Interviewer: The target is the streptococcal Phage-Barnase-EndoU-ColicinE5/D-RelE like nuclease 3 domain-containing protein, possibly just one domain of it: MQKVTEVGKFSQEIITEFGLSYNENDPIILAKNRKKHMLKRHGDEFADFEKTYSQIPDILTTPDYVGLHPDGKSLQFVKLLEENTLVAVRLDPKNGSVRTMYPLTDNKLKNYLDAKRMRKM

The starting design is a 70-residue minibinder: QNYTAADLAADEQMRAYFAQAEKEFRKMMKKKRKKQAKALAKKTKAQIEDEEEDELLDYNRGEMDKVLAQ

Computed backbone of the complex, before any changes:
Amino acid sequence: MQKVTEVGKFSQEIITEFGLSYNENDPIILAKNRKKHMLKRHGDEFADFEKTYSQIPDILTTPDYVGLHPDGKSLQFVKLLEENTLVAVRLDPKNGSVRTMYPLTDNKLKNYLDAKRMRKM
Amino acid sequence: QNYTAADLAADEQMRAYFAQAEKEFRKMMKKKRKKQAKALAKKTKAQIEDEEEDELLDYNRGEMDKVLAQ
Repeated sequence: MQKVTEVGKFSQEIITEFGLSYNENDPIILAKNRKKHMLKRHGDEFADFEKTYSQIPDILTTPDYVGLHPDGKSLQFVKLLEENTLVAVRLDPKNGSVRTMYPLTDNKLKNYLDAKRMRKM
Repeated sequence: QNYTAADLAADEQMRAYFAQAEKEFRKMMKKKRKKQAKALAKKTKAQIEDEEEDELLDYNRGEMDKVLAQ
């Protein structure tokens, strides 16, 4: 059994905005083994992976943009840090679960915004 | 954000795009699992499913980059 940490909560604003089936303050969790997966798949994409990983709670609590993936199964939280960072949260039955993160270039962020895939918070 | 009728139609088109993309992804993974059957015999069903979801996230990132760049 892997250890999990609560790294965020669903605000009422996000629940209402995206029509989610949660109660206010339902948790968003991050399992310890996800760090290894993120580092392996995306670590080389970040200038300082460890620093950005430690900022996941800030990204989830005070995002600059949030969007529902078109498949309806995950929310994408974006914060404009030294590198714009996207954190993908799977919408499990009773909680959100952080799955991955990767940087988002300014051009790709613009494309998301032009297509209305993200909403400013 | 201002949502128009055109915006709602675009949302439905994007939803359909990713529904089809996931079908193609699952087809590819089924073939991959058949080719790797010996190695997969060492993993639990839950491990296989979790790893496949991680691969789907990377696949969907690529598809989103493509469709939004058009």

What does the site look like?

Designer: It is rich in basic residues. The binder's second helix sets D50, D54 and D58 against a patch formed by target R34, R99 and R41. Further along, binder R61 pairs with target E45, and M64 and L68 rest against target Y112. The first helix brings M14 and F18 to the target loop carrying H69 and P70, while binder D7 and D11 pair with target K116 and R117. All the structures and changes in binding here are computed, not measured.

Interviewer: The first trial is N2S+A16E+E55M+N60F. What happens?

Designer: Predicted affinity increases, and this becomes the running best. Binder N60 lay against target H69, whereas F60 covers D71 too, and binder E22 is no longer close to the like-charged D71. S2 keeps the backbone hydrogen bond to target K116, E16 makes no lasting contact, and M55 only grazes target R41, as E55 did. The ring is a plausible contributor, but the changes came together, so none can take the credit.

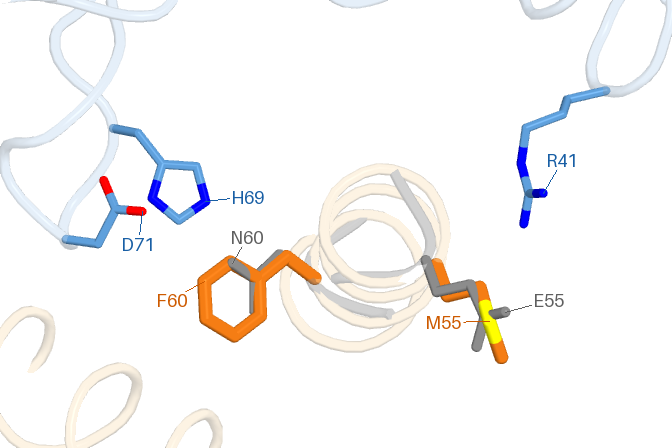
N60F and E55M near target R41, H69 and D71, with old side chains gray, new ones orange and target residues blue. In every panel, a dashed line is a polar contact in that particular model; the discussion ignores those that don't recur across predictions.

Interviewer: What about A19K+M28Q+L68F+A69L?

Designer: Predicted binding is far weaker, and the complex cannot be modelled reliably. Binder A19 and M28 had no consistent target contact, and A69 only brushed target N111. L68, however, sat against target N111, Y112 and R117. A bulkier ring may not fit there, though that is a guess without a dependable structure.

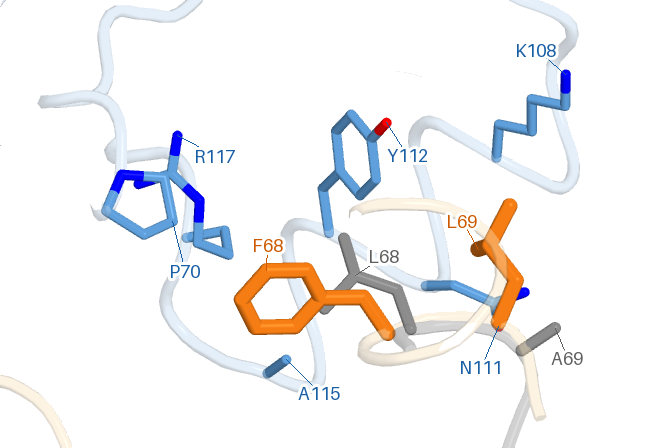
L68F and A69L with target P70, K108, N111, Y112, A115 and R117.

Interviewer: And A37K alone?

Designer: It increases predicted affinity and is carried forward. Neither alanine nor lysine at this first-helix position holds on to the target, so the contacts don't explain the gain.

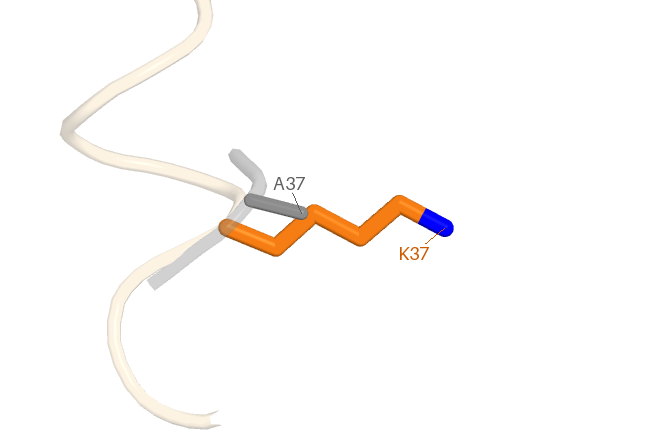
A37K, with no target residue near enough to draw.

Interviewer: Next is D11Q, also in the first helix.

Designer: Predicted binding is stronger, so Q11 joins the running best. D11 formed a salt bridge with target R117, which the neutral glutamine hardly reaches. The bridge may not have repaid the cost of stripping water from its charges, or glutamine may simply suit the helix better.

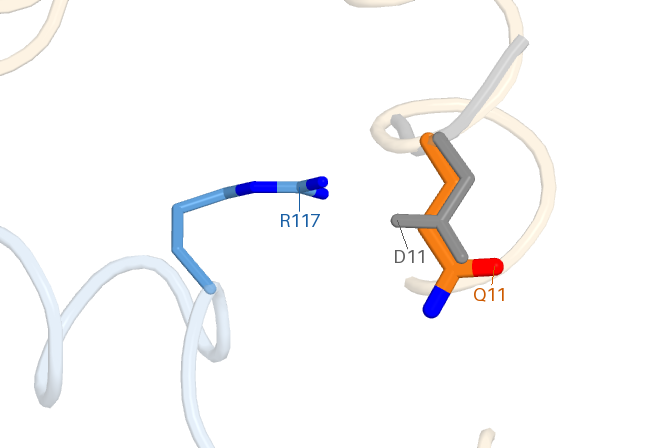
D11Q beside target R117.

Interviewer: How does F18Y fare?

Designer: Predicted affinity decreases. Both rings lie against target H69 and P70. Elsewhere, binder M64 reaches target R117 and L68 gains a backbone hydrogen bond to target N111, so no lost contact accounts for the result. Perhaps the added hydroxyl is poorly accommodated. F18 stays.

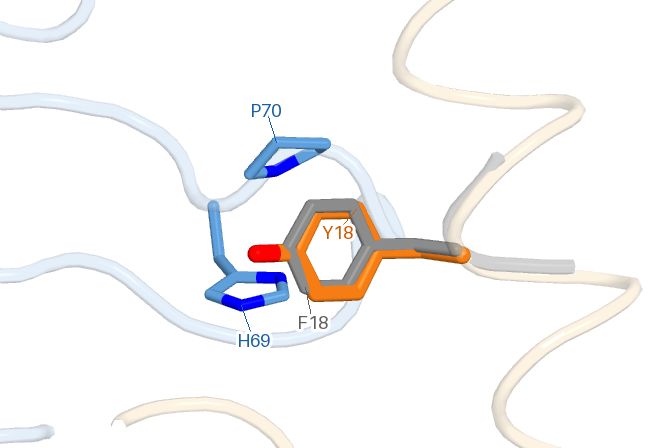
F18Y with target H69 and P70.

Interviewer: What does F60H do?

Designer: It brings a large decrease in predicted affinity. Histidine keeps target H69 but loses D71, and binder E22 again sits near the negative charge of D71. That resembles the starting arrangement with asparagine, and suggests this loop favors a larger, less polar ring.

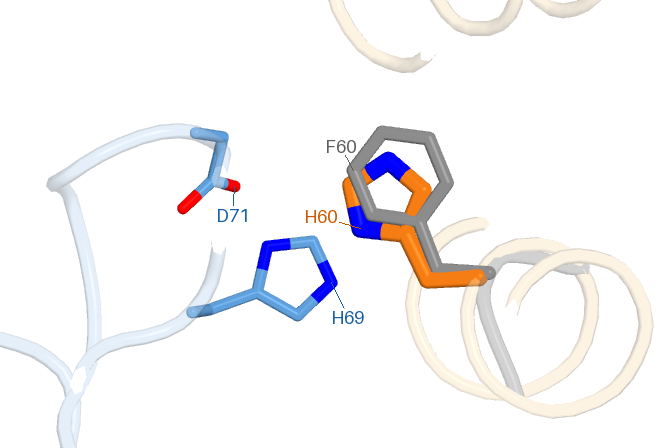
F60H with target H69 and D71.

Interviewer: Then D58P+L68A?

Designer: Predicted binding is much weaker, with no trustworthy placement of the binder. D58 had a salt bridge to target R41 and a hydrogen bond to H42. Proline can supply neither and tends to disrupt a helix, while alanine offers less surface than L68 did to target N111, Y112 and R117. Either change could be responsible.

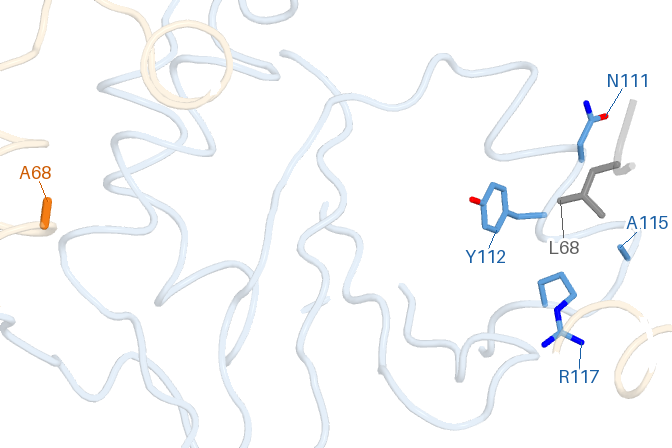
L68A, with the variant overlaid on the earlier design's pose, near target N111, Y112, A115 and R117.

Interviewer: What if the acid at 54 is lengthened, with D54E?

Designer: Predicted affinity is essentially unchanged, and D54 stays. The aspartate bridges target R34 and R99, hydrogen-bonds to H37 and lies against R41. Glutamate gives up R99 but keeps the others and rests more closely on R34 and H37. Binder L57 also loses target R99, while R61 gains a hydrogen bond to the backbone of target P103. These shifts seem to cancel.

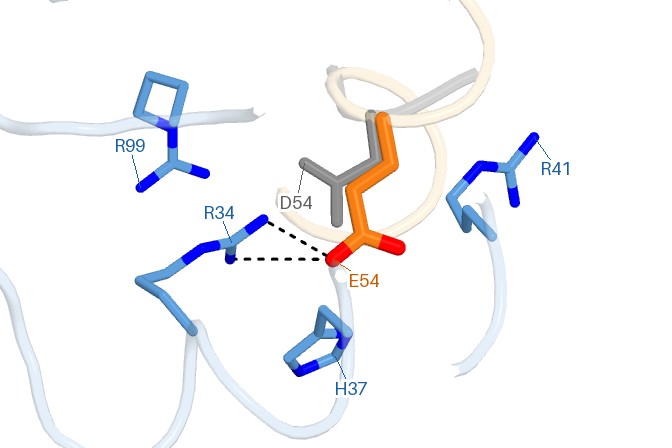
D54E among target R34, H37, R41 and R99.

Interviewer: And F18M?

Designer: Predicted binding is weaker. Methionine keeps target P70 but loses H69, although binder D50 gains a backbone hydrogen bond to target R99. Taken with the tyrosine result, this suggests the spot prefers a flat ring without a polar tip.

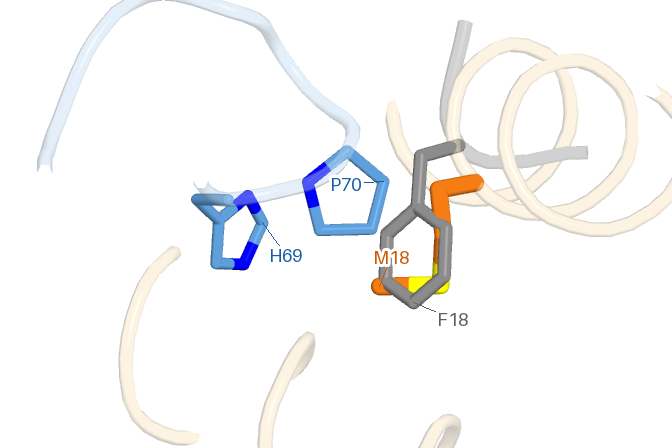
F18M with target H69 and P70.

Interviewer: How about D50E+G62K+M64Y+L68A?

Designer: Predicted affinity decreases sharply. E50 loses the salt bridges to target R34 and R99, A68 loses target R117, and K62 finds no partner. Binder D54 also lets go of target R99, D58 loses its bond to H42, and R61 comes near the like-charged target K108. Y64 keeps target P70 and Y112 and adds H69, R117 and a hydrogen bond to Q76, but the extra contact does not rescue the set. The blame cannot be assigned to one change.

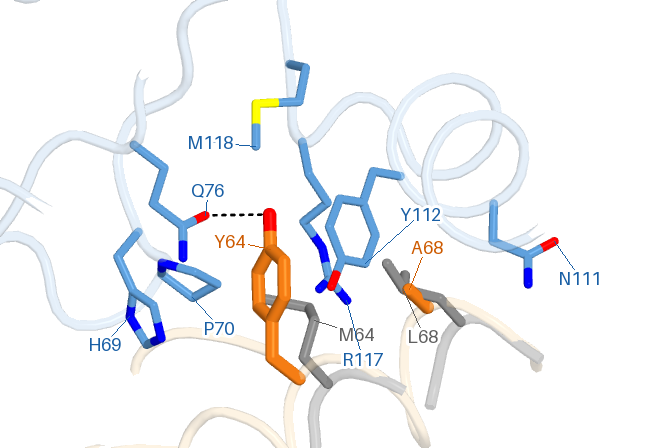
M64Y and L68A with target H69, P70, Q76, N111, Y112, R117 and M118.

Interviewer: What comes of F60Y?

Designer: Predicted binding holds level, so F60 remains. Tyrosine covers target H69 and D71 just as phenylalanine does. That fits the idea that the six-membered ring matters here, and that a hydroxyl is tolerated at 60 more readily than at 18.

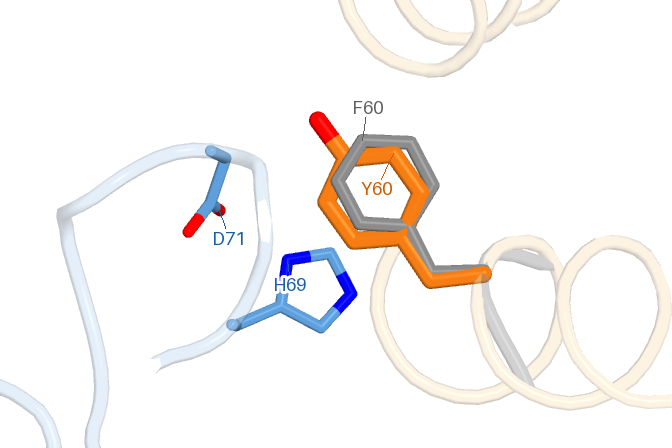
F60Y with target H69 and D71.

Interviewer: And L68A by itself?

Designer: Predicted binding is far weaker. Alanine still touches target N111 and Y112 but falls short of R117. Binder M64 picks up R117, and R61 and D65 gain hydrogen bonds to target P103 and Y112, without making up the loss. Leucine's nonpolar bulk appears to anchor this end of the helix. This change alone could have been enough to sink the earlier combinations containing it, though their other changes may have hurt too.

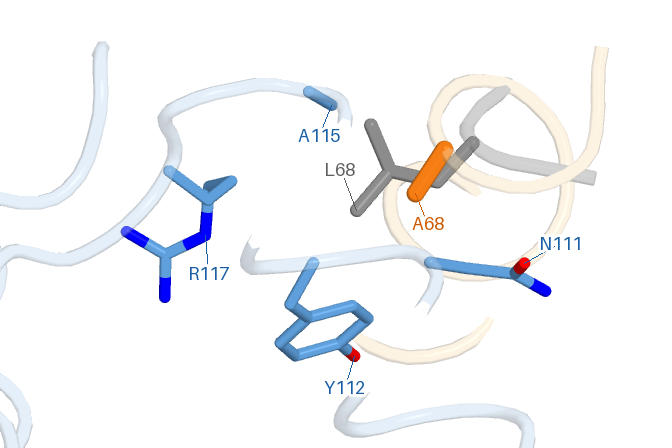
L68A with target N111, Y112, A115 and R117.

Interviewer: The next trial is M14L+Q47E.

Designer: Predicted affinity increases, giving a new running best. M14 rested on target P70, and the branched leucine touches R117 as well. Position 47 has no stable contact before or after, though an added negative charge could suit so basic a site. The two effects cannot be separated.

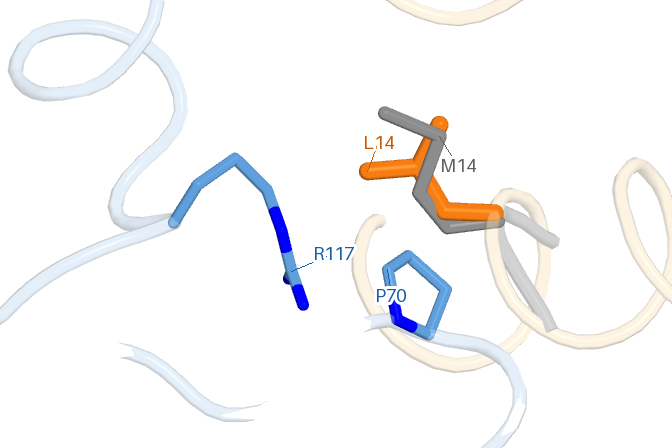
M14L with target P70 and R117.

Interviewer: What does Q1W do at the binder's N-terminus?

Designer: It leaves predicted affinity about the same and is not kept. Q1 only skims target M118 and R119, whereas tryptophan lies against both and K116. Contact made by a presumably mobile chain end may be worth little.

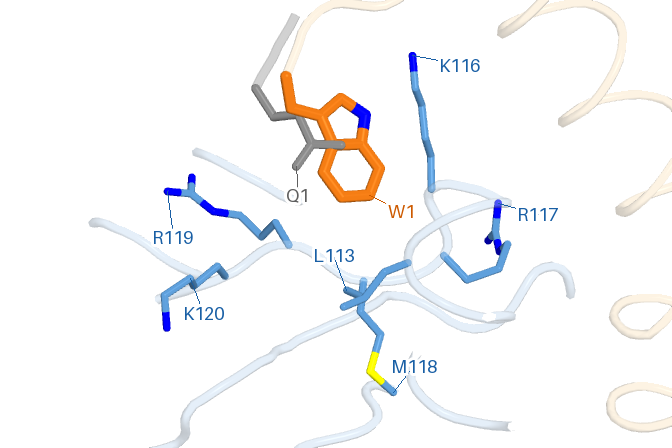
Q1W with target L113, K116, R117, M118, R119 and K120.

Interviewer: And D65Y?

Designer: Predicted binding is about as strong as before, so D65 stays. Tyrosine trades the salt bridge with target K108 for ring contact with L104, K108 and Y112. The two kinds of interaction appear roughly equivalent here.

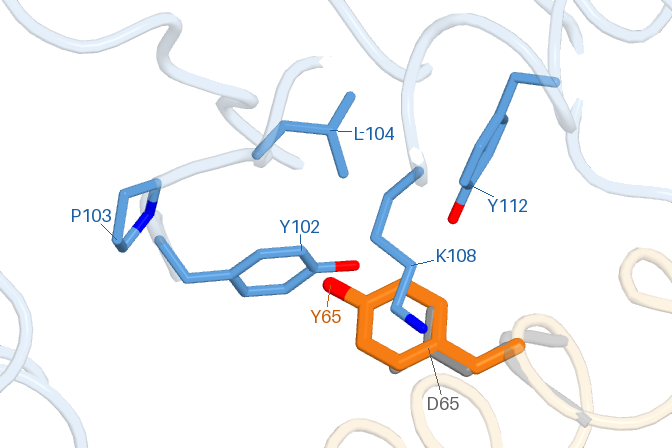
D65Y with target Y102, P103, L104, K108 and Y112.

Interviewer: What about E22A+F60Y?

Designer: There is no real change in predicted affinity, and neither is adopted. Alanine removes the salt bridge to target K73, while Y60 keeps target H69 and D71. Since F60Y was neutral alone, the bridge probably contributes little.

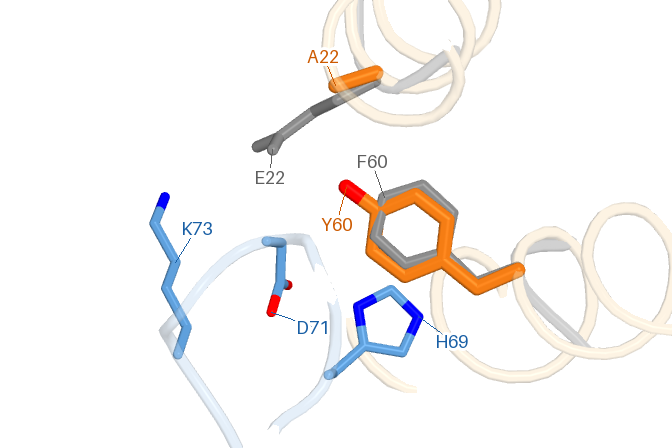
F60Y and E22A with target H69, D71 and K73.

Interviewer: And E22T+D58N?

Designer: Predicted affinity decreases. T22 loses target K73, and binder R26 now sits near that like charge. N58 loses both the salt bridge to target R41 and the hydrogen bond to H42, and binder D54 no longer rests on R41. Because E22 seemed dispensable, the missing charge at 58 is the likelier cause, although threonine could also be at fault.

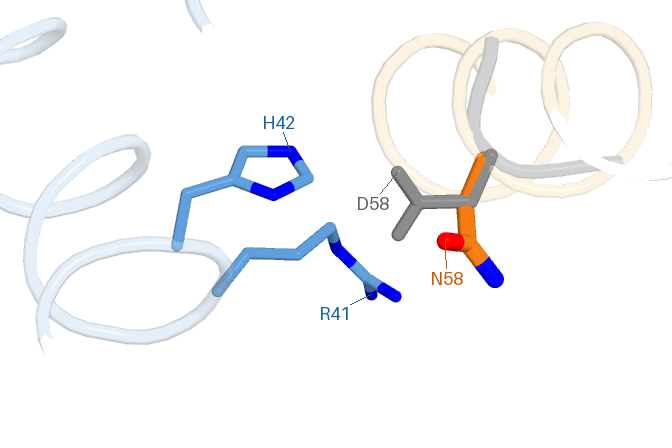
D58N with target R41 and H42.

Interviewer: How does F18Y fare now that the running best carries L14 and E47?

Designer: Predicted binding is again weaker. The ring still meets target H69 and P70, so the contacts give no explanation, but the preference for phenylalanine holds in both backgrounds.

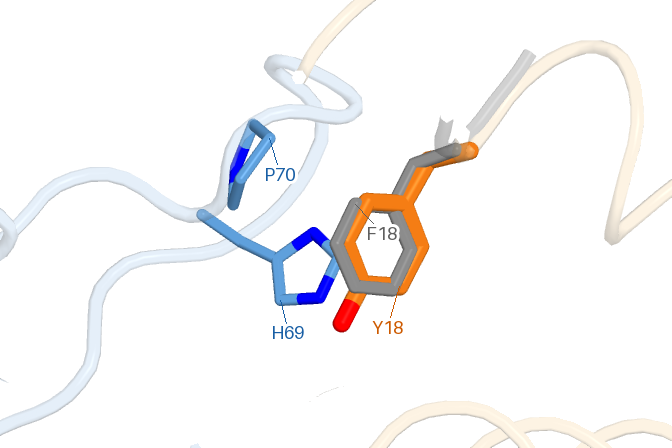
F18Y beside target H69 and P70.

Interviewer: Which design is best overall?

Designer: The one carrying N2S+D11Q+M14L+A16E+A37K+Q47E+E55M+N60F. Its predicted binding is far stronger than the starting design's, and its interface is modelled with confidence. Its sequence is: QSYTAADLAAQEQLREYFAQAEKEFRKMMKKKRKKQKKALAKKTKAEIEDEEEDMLLDYFRGEMDKVLAQ

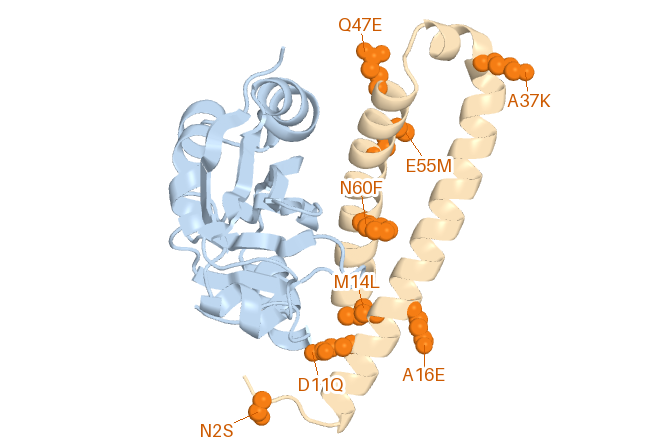
The whole final complex, with the target pale blue, the binder pale orange and side chains that differ from the start as orange spheres.

Interviewer: So what does this target want from a binder?

Designer: The predictions favor nonpolar anchors alongside a row of acids. The clearest preferences are leucine at binder position 68, against target N111, Y112 and R117; phenylalanine at 18, on H69 and P70; and phenylalanine or tyrosine at 60, over H69 and D71. Binder L14, L57 and M64 fill out the nonpolar face.

Binder D50, E53, D54 and D58 meet the patch of target R34, R41, R90 and R99, while binder R61 pairs with target E45 and D7 with K116. Most of these were not changed singly, so their individual worth is uncertain, but 54 accepts either acid. Not every salt bridge is needed: glutamine is favored at 11, and the charges at 22 and 65 seem optional.

The predictions argue against shrinking L68 to alanine, histidine at 60, and tyrosine or methionine at 18. Less certainly, they discourage removing the charge at 58 or putting a ring at 68. Extra contact alone, as with tryptophan at 1, need not strengthen predicted binding.